# Editing a nanobody against ribosome maturation factor RimM

A glutamate stands out on one strand of RimM, an acidic side chain next to a run of hydrophobic ones. This protein, from Dadabacteria bacterium, was the target for a nanobody whose binding loops (CDRs) were edited by a script. All structures and binding effects described here were computed, and none was measured.

Target sequence: MALPESAKQSLVLYGKITKRHGLSGEVKMFAFGGHPETLSRVKKVYIEVPDRTEPGKFILSKVRTQKNTAILKLKGVDTPEAADGLRNLNVLVERDDLQPPGEDEYYWSDLIGLQVCTSRGETIGEVRDLIDSGGHDILVIKSSGRGREFLVPFVKRFVTAVDLDGSVITVEPVEGLLE

Starting nanobody: QVQLQESGGGLVQAGGSLRLSCAASGSIDFILIMGWYRQAPGKEREFVAGIRIDGITDYADSVKGRFTISRDNAKNTVYLQMNSLKPEDTAVYYCAVSDTPLWEIDLEDEERYNYWGQGTQVTVSS

Here is the predicted structure of the unmutated complex.
Amino acid sequence: MALPESAKQSLVLYGKITKRHGLSGEVKMFAFGGHPETLSRVKKVYIEVPDRTEPGKFILSKVRTQKNTAILKLKGVDTPEAADGLRNLNVLVERDDLQPPGEDEYYWSDLIGLQVCTSRGETIGEVRDLIDSGGHDILVIKSSGRGREFLVPFVKRFVTAVDLDGSVITVEPVEGLLE
Amino acid sequence: QVQLQESGGGLVQAGGSLRLSCAASGSIDFILIMGWYRQAPGKEREFVAGIRIDGITDYADSVKGRFTISRDNAKNTVYLQMNSLKPEDTAVYYCAVSDTPLWEIDLEDEERYNYWGQGTQVTVSS
């Protein structure tokens, strides 16, 4: 979880400034990954400046979001000319400033590809897809060799552990599953 | 804690059509598979059709092309549209569902279904 290397600065490419906006020095940014709303809770961003080896730190004073974009007001960037000077530059954020999912929430992309084992230690397959049933997600697990699939509802009664670092999901065996 | 209620059975002439419905009620978080079985007098119960929660279907060879299974996940209801009915389709038709994790998804495997309806009679006359 908290690692010595993560206590050092760890920057994640978040988006790219596409153009200036307005007359007061705002910039428009396209958010890679489609979640520009995260910036509404972040105090600073880093922008890769062409003639420097390290990104420049900028303080966010205002953020508005729309779809896959955000309009940013950066402290000290106060004219259209200054804003235009940031065009096409990459925007990075500290990894710790990104909002993780809630404690029992997982992105589908983080679950796809995980190995699935039973609480008895038996490997049954890999998560290949999820099905949205309206109230619960259902894991589609594919075993090697025979192309067979398992359907396991993603609820604590059946999924007892998710270990993203170890790339393993643990499921509770049901009667007849692996007997 | 799942209760199944079949409807839509009855008497029909050969060549005719019927549509069976089966509504699931009770403590339902999810229904992973739903299916139809039938049992004619003096015979063993046999698979007719099954459908997964994501819409993948399977059919017995004897009904393929004539019967269509479908489901409405919002209503927890499965349907069996039976066209071009033959006298040999005469049977009691049972609805079956499963709400437990399933390995080796085999819609034809009777042991994969843990709730069963009481059945509805379908009679096809010559």

Numbering runs sequentially along each chain, not by an antibody scheme. Below, residues numbered up to 105 are the nanobody's, and those from 124 upward, including that glutamate, Glu149, are the target's. Each step edited the reference, meaning the best design so far, and was compared with it.

## Step 1: Arg52His, Glu104Trp, Ile105Arg

Arg52 in CDR2 formed a salt bridge with the target's Glu149. In CDR3, Glu104 formed another with Arg148, and Ile105 lay against Glu149, Phe150 and Leu151. Computed binding went down sharply, and no reliable pose emerged. Removing both charge pairs was a plausible cause, though the edits were not separated.

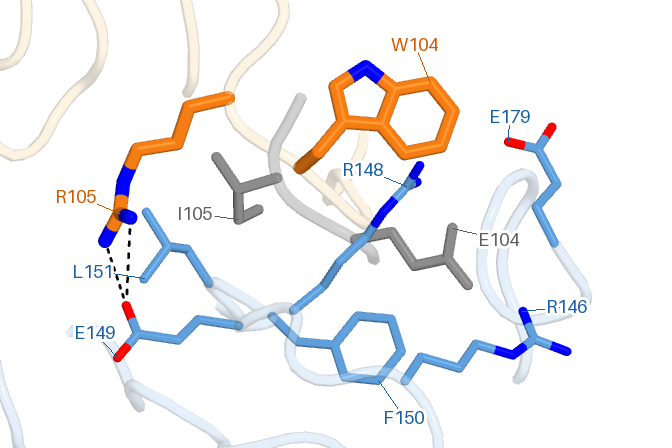
Glu104Trp and Ile105Arg near Arg148, Glu149 and Phe150, with old side chains gray, new ones orange and target residues blue. Each close-up shows one of several predicted models, with close polar atoms joined by dashes; some don't hold up in repeat predictions, and the text doesn't count them.

## Step 2: Pro101Ala, Leu102Glu

In CDR3, Pro101 rested on the target's Val152, Pro153, Phe158 and Val174, while Leu102 made a backbone hydrogen bond with Leu151. The pair ranked lower. The model could not place the variant with confidence, but a charge so near hydrophobic surface may have been costly.

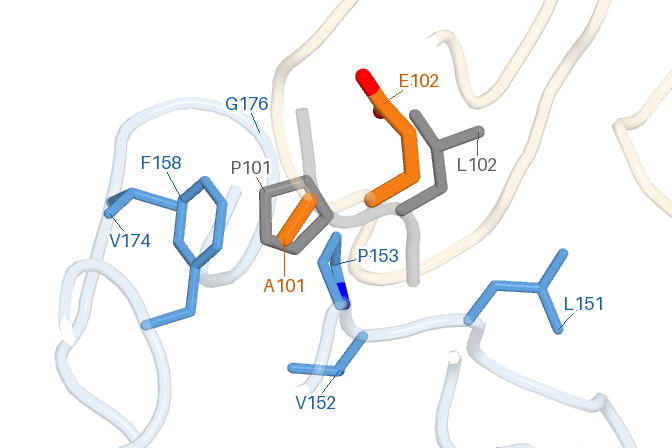
Pro101Ala and Leu102Glu beside the target's Leu151, Pro153 and Phe158.

## Step 3: Asp29Pro

Asp29 in CDR1 only grazed the target's His136. Proline was predicted to be tolerated, and the reference was kept. The ring sat more closely against His136 without evident benefit, suggesting a peripheral position.

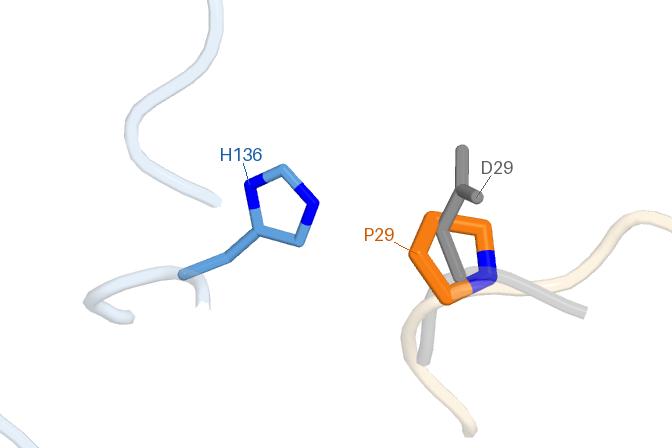
Asp29Pro next to the target's His136.

## Step 4: Ile53Phe, Pro101Tyr, Leu102Phe

Ile53 in CDR2 touched the target's Ile131 and Ser133, Pro101 covered the patch around Phe158, and Leu102 bonded to Leu151. Predicted affinity was lower with these aromatic replacements. The pose was uncertain, so crowding by the larger rings remained a guess.

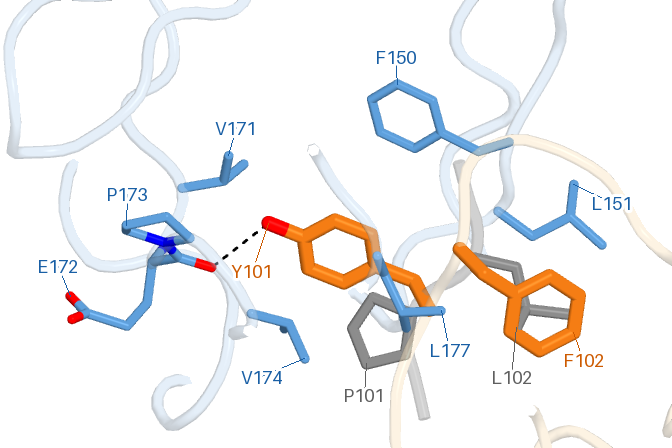
Pro101Tyr and Leu102Phe near the target's Phe150, Val171 and Val174.

## Step 5: Asp29Asn, Phe30Val, Glu104Asp

Asp29 brushed His136, its CDR1 neighbor Phe30 leaned on Pro153 and Phe158, and Glu104 paired with Arg148. The variant ranked about level and was not carried forward.

Asn29 stayed marginal, and Val30 met His136, Ile138 and Pro153. Asp104 kept the salt bridge and added a backbone hydrogen bond with Glu149, while Ile105 lost its packing there. Apparently a shorter acid could serve.

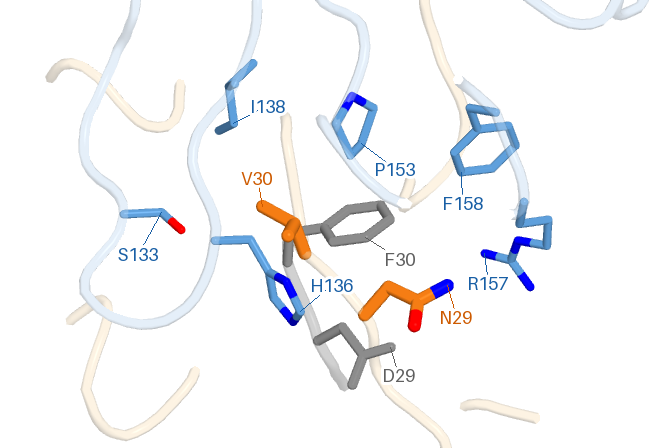
Phe30Val and Asp29Asn near the target's His136, Ile138 and Pro153.

## Step 6: Ile53Thr, Leu102Met, Trp103His

Ile53 contacted Ile131 and Ser133, and Leu102 held the backbone of Leu151. Trp103 lay on the target's Phe150 and Leu177 and hydrogen-bonded to the Gly176 backbone. The combination was predicted to be damaging and yielded no dependable pose. More polar side chains at 53 and 103 may have suited their greasy surroundings poorly.

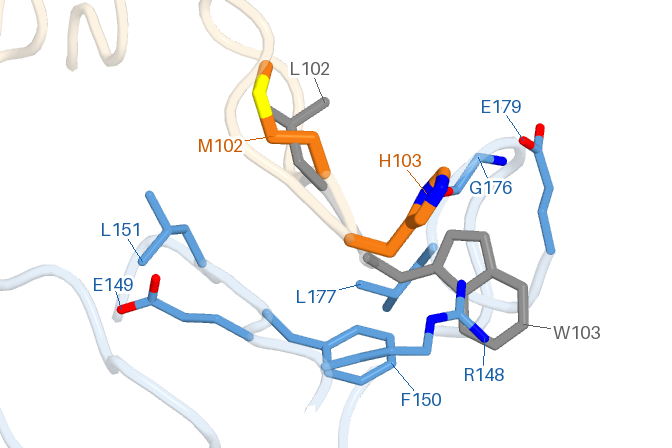
Trp103His and Leu102Met near the target's Phe150, Gly176 and Leu177.

## Step 7: Ile53Trp, Glu104Asp

Ile53 sat against Ile131 and Ser133, and Glu104 bridged to Arg148. Predicted affinity was far lower, with no trustworthy placement. Because Asp104 had been accommodated in step 5, the bulky tryptophan was the likelier cause.

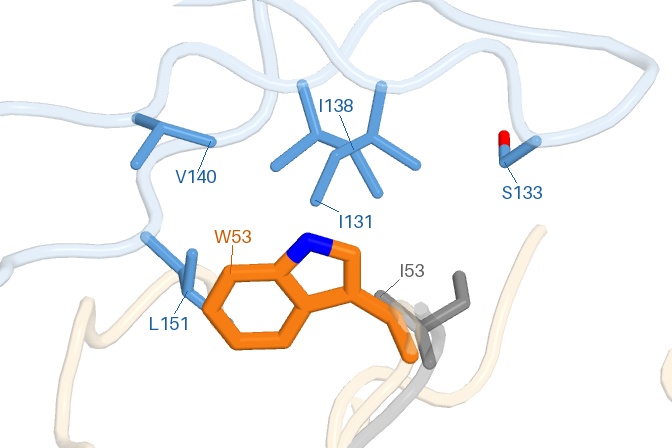
Ile53Trp, laid onto the reference pose, beside the target's Ile131, Ser133 and Ile138.

## Step 8: Asp54Pro, Pro101Glu, Leu102Ile

Asp54 in CDR2 touched the target's Ile131, Pro101 occupied the hydrophobic patch, and Leu102 bonded to Leu151. This variant ranked much lower, and its pose was unresolved. Proline could have distorted CDR2, or glutamate could have been buried without a partner.

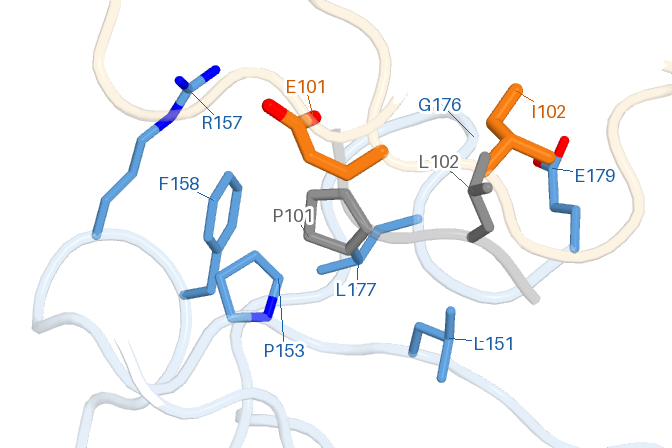
Pro101Glu and Leu102Ile near the target's Leu151, Pro153 and Phe158.

## Step 9: Asp29Asn, Asp54Met, Glu104Asp

Asp29 skimmed His136, Asp54 met Ile131, and Glu104 paired with Arg148. Computed binding went down steeply, leaving no credible pose. The edits at 29 and 104 had appeared in the neutral step 5, so suspicion fell on Asp54Met. Aspartates often stabilize turns, which might explain why a greasier residue did not help.

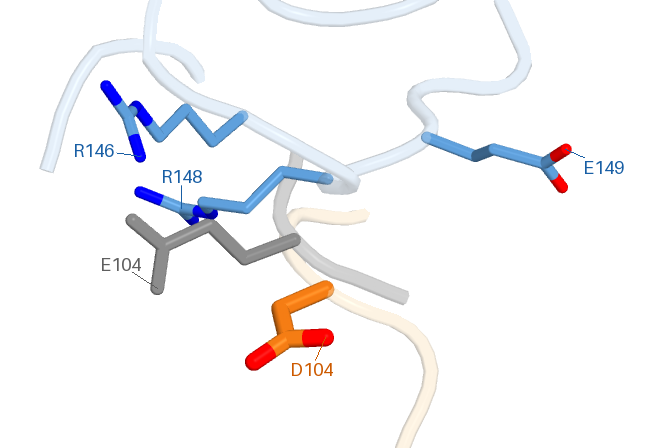
Glu104Asp near the target's Arg146, Arg148 and Glu149.

## Step 10: Arg52Lys

Arg52 supplied the salt bridge to the target's Glu149. Lysine was predicted to be damaging, and the complex could not be modelled reliably. Since the charge was preserved, arginine's reach or its forked hydrogen-bonding group probably mattered.

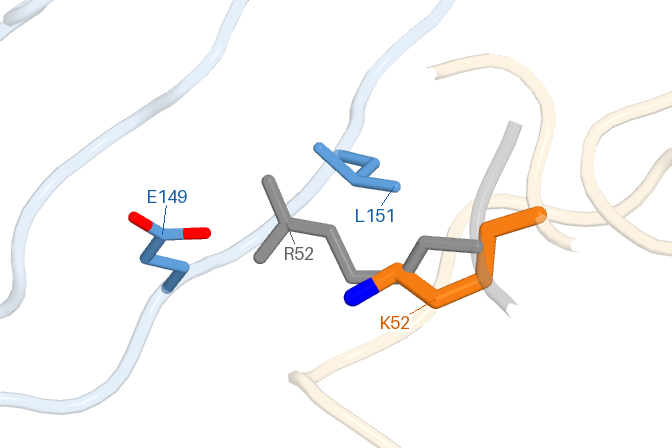
Arg52Lys beside the target's Glu149 and Leu151.

## Step 11: Leu32Val, Pro101Ser

Leu32 in CDR1 nestled among the target's Ile138, Leu151 and Pro153, and Pro101 touched Pro153 and its neighbors. Predicted affinity was lower. No firm pose was available, but both edits removed nonpolar surface that may have been useful.

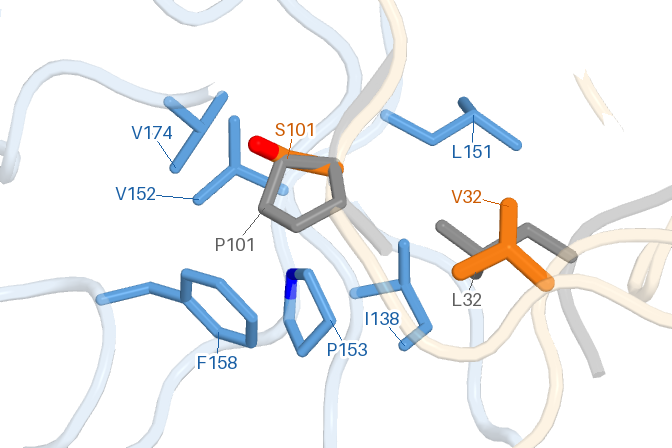
Pro101Ser and Leu32Val near the target's Ile138, Pro153 and Phe158.

## Step 12: Phe30Leu, Pro101Gly, Leu102Trp

Phe30 rested on Pro153 and Phe158, Pro101 covered the adjoining patch, and Leu102 bonded to Leu151. Together the edits were predicted to be advantageous, and this design became the reference.

Leu30 met Ile138, Gly101 made only faint contacts, and Trp102 reached Leu177. Glu104 gained Phe150, while Leu32 lost Ile138 and Pro153, and Ile53 lost Ile131. Glycine may have let CDR3 settle differently, but no edit could be credited alone.

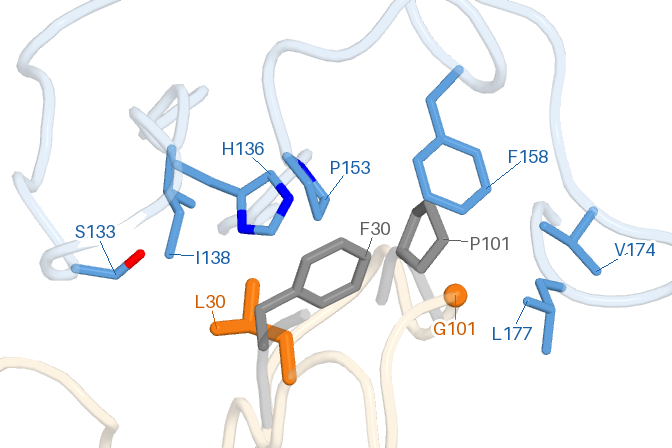
Phe30Leu and Pro101Gly near the target's Ile138, Pro153 and Phe158.

## Step 13: Ile105Gln

In the new reference, Ile105 made a backbone hydrogen bond with the target's Glu149 and leaned on Leu151. Glutamine ranked lower and left the pose in doubt. A flexible polar chain was presumably a poorer neighbor for Leu151.

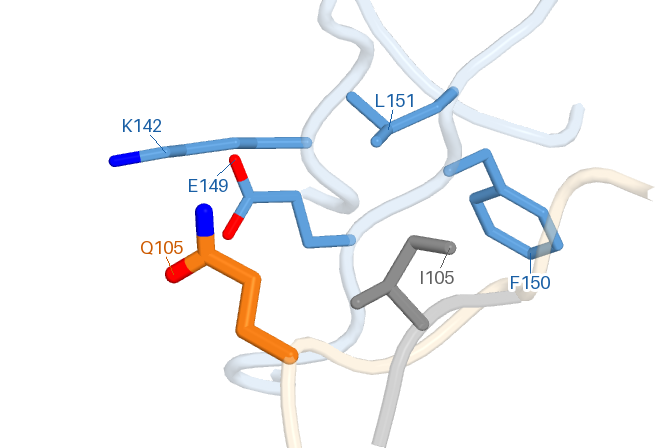
Ile105Gln, laid onto the reference pose, near the target's Glu149, Phe150 and Leu151.

## Step 14: Ile105Val

Ile105, bonded to Glu149 and touching Leu151, was shortened by one carbon. Computed binding went up, and valine was carried forward. Val105 kept both interactions and also fitted against Glu149, although Leu30 lost Ile138. Valine favors an extended backbone, and its smaller size may have eased pairing with the target's strand.

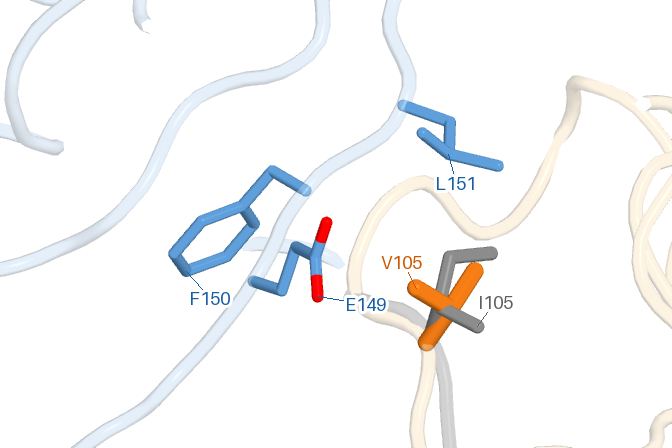
Ile105Val beside the target's Glu149, Phe150 and Leu151.

## Step 15: Ile53Val, Trp102Leu

By now Ile53 lay on the target's Ile138, and Trp102 only brushed Glu175. The edits were predicted to be severely damaging.

Val53 still touched Ile138, Leu30 regained it, and Leu102 made the backbone bond to Leu151 that Trp103 made in the reference. That hinted at a slip in CDR3's alignment, but the contacts did not explain so large a loss.

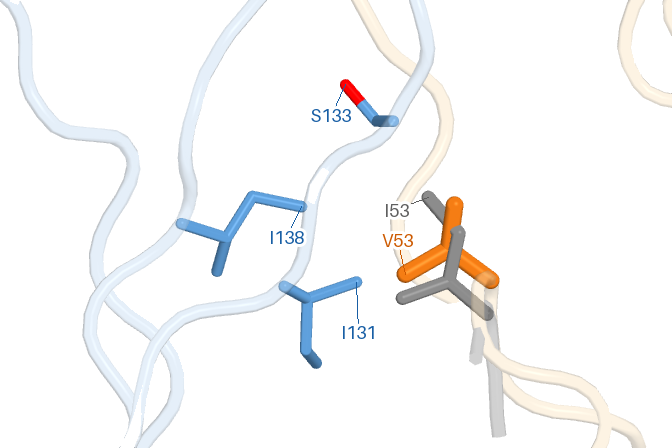
Ile53Val near the target's Ile131, Ser133 and Ile138.

## Step 16: Thr100Gly, Trp103Leu

Thr100 in CDR3 touched Pro153 and Phe158. Trp103, besides bonding to Leu151, filled a pocket formed by the target's Phe150, Val152, Phe158, Val171, Glu172, Val174 and Leu177. Predicted affinity was higher, making this the reference.

The pose shifted. Gly100 hydrogen-bonded to Arg157 through its backbone, Leu103 kept the bond to Leu151, and Leu30 and Leu32 both gained Ile138. Trp102 took over the pocket and reached Ile124. Added flexibility and a smaller neighbor may together have let that ring enter more deeply.

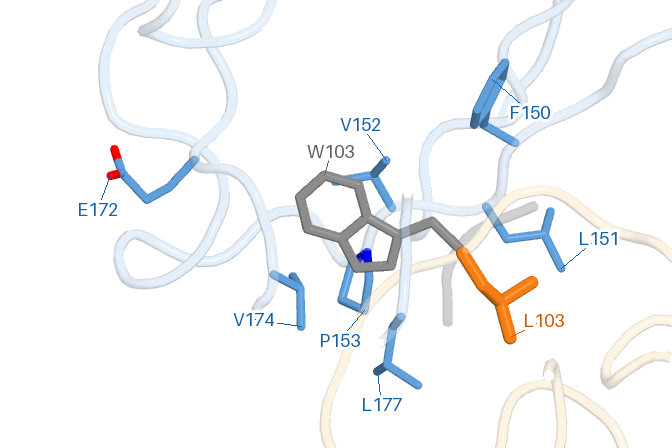
Trp103Leu near the target's Phe150, Leu151, Val152 and Val174.

## Step 17: Leu32Asp

Leu32 sat among the target's Ile138, Leu151 and Pro153. With aspartate, the design ranked far lower and was discarded. The nanobody adopted a different pose in which Asp32 scarcely reached Leu151, probably because this nonpolar surface offered nothing to offset burying a charge.

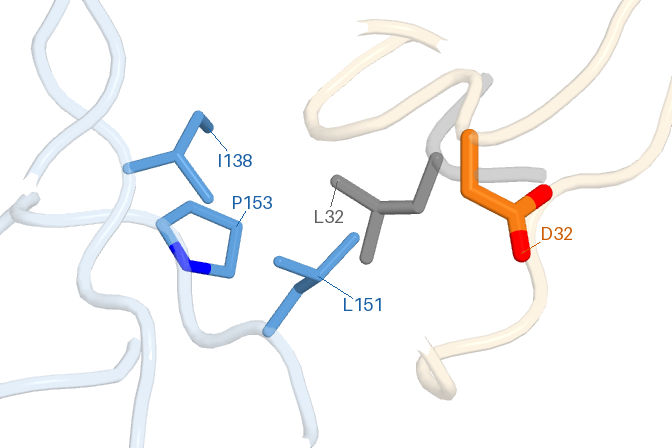
Leu32Asp beside the target's Ile138, Leu151 and Pro153.

## What this target wants from a binder

The best design came from step 16 and carried Phe30Leu, Thr100Gly, Pro101Gly, Leu102Trp, Trp103Leu and Ile105Val. It ranked far higher than the starting nanobody, and its interface was predicted with confidence.

Final nanobody: QVQLQESGGGLVQAGGSLRLSCAASGSIDLILIMGWYRQAPGKEREFVAGIRIDGITDYADSVKGRFTISRDNAKNTVYLQMNSLKPEDTAVYYCAVSDGGWLEVDLEDEERYNYWGQGTQVTVSS

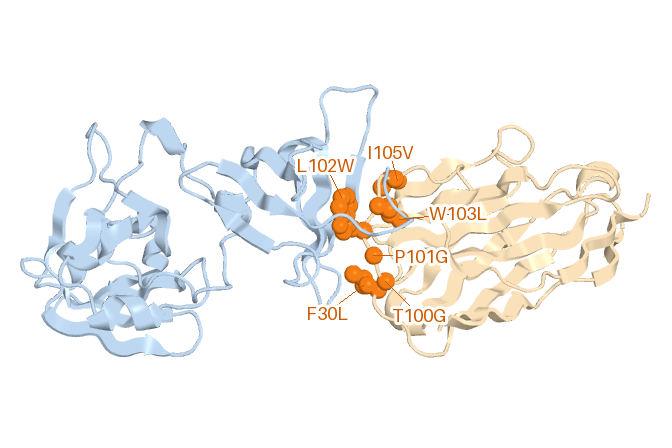
The whole final complex, with the target pale blue, the nanobody pale orange and side chains that differ from the start as orange spheres.

The predictions favored a CDR3 that paired with the target's strand, with backbone hydrogen bonds from Leu103 to Leu151 and from Val105 to Glu149. At 105, valine did better than isoleucine, and glutamine did worse. Trp102 filled the hydrophobic pocket around Phe150, Phe158 and Val174 and hydrogen-bonded to the Glu172 backbone. Glycines at 100 and 101 accompanied this arrangement, though neither was tested alone.

Beside the strand, the favored side chains were medium-sized and aliphatic: Leu30, Leu32 and Ile53 all covered the target's Ile138. The charged partners were arginine at 52 for Glu149, where lysine fell short, and an acid at 104 for Arg148. Position 29 appeared permissive.

The predictions argued most directly against a charge at 32 and a polar side chain at 105. Less certainly, since these edits came in combinations, they discouraged aromatic bulk at 53, acids at 101 or 102, and the replacement of Asp54.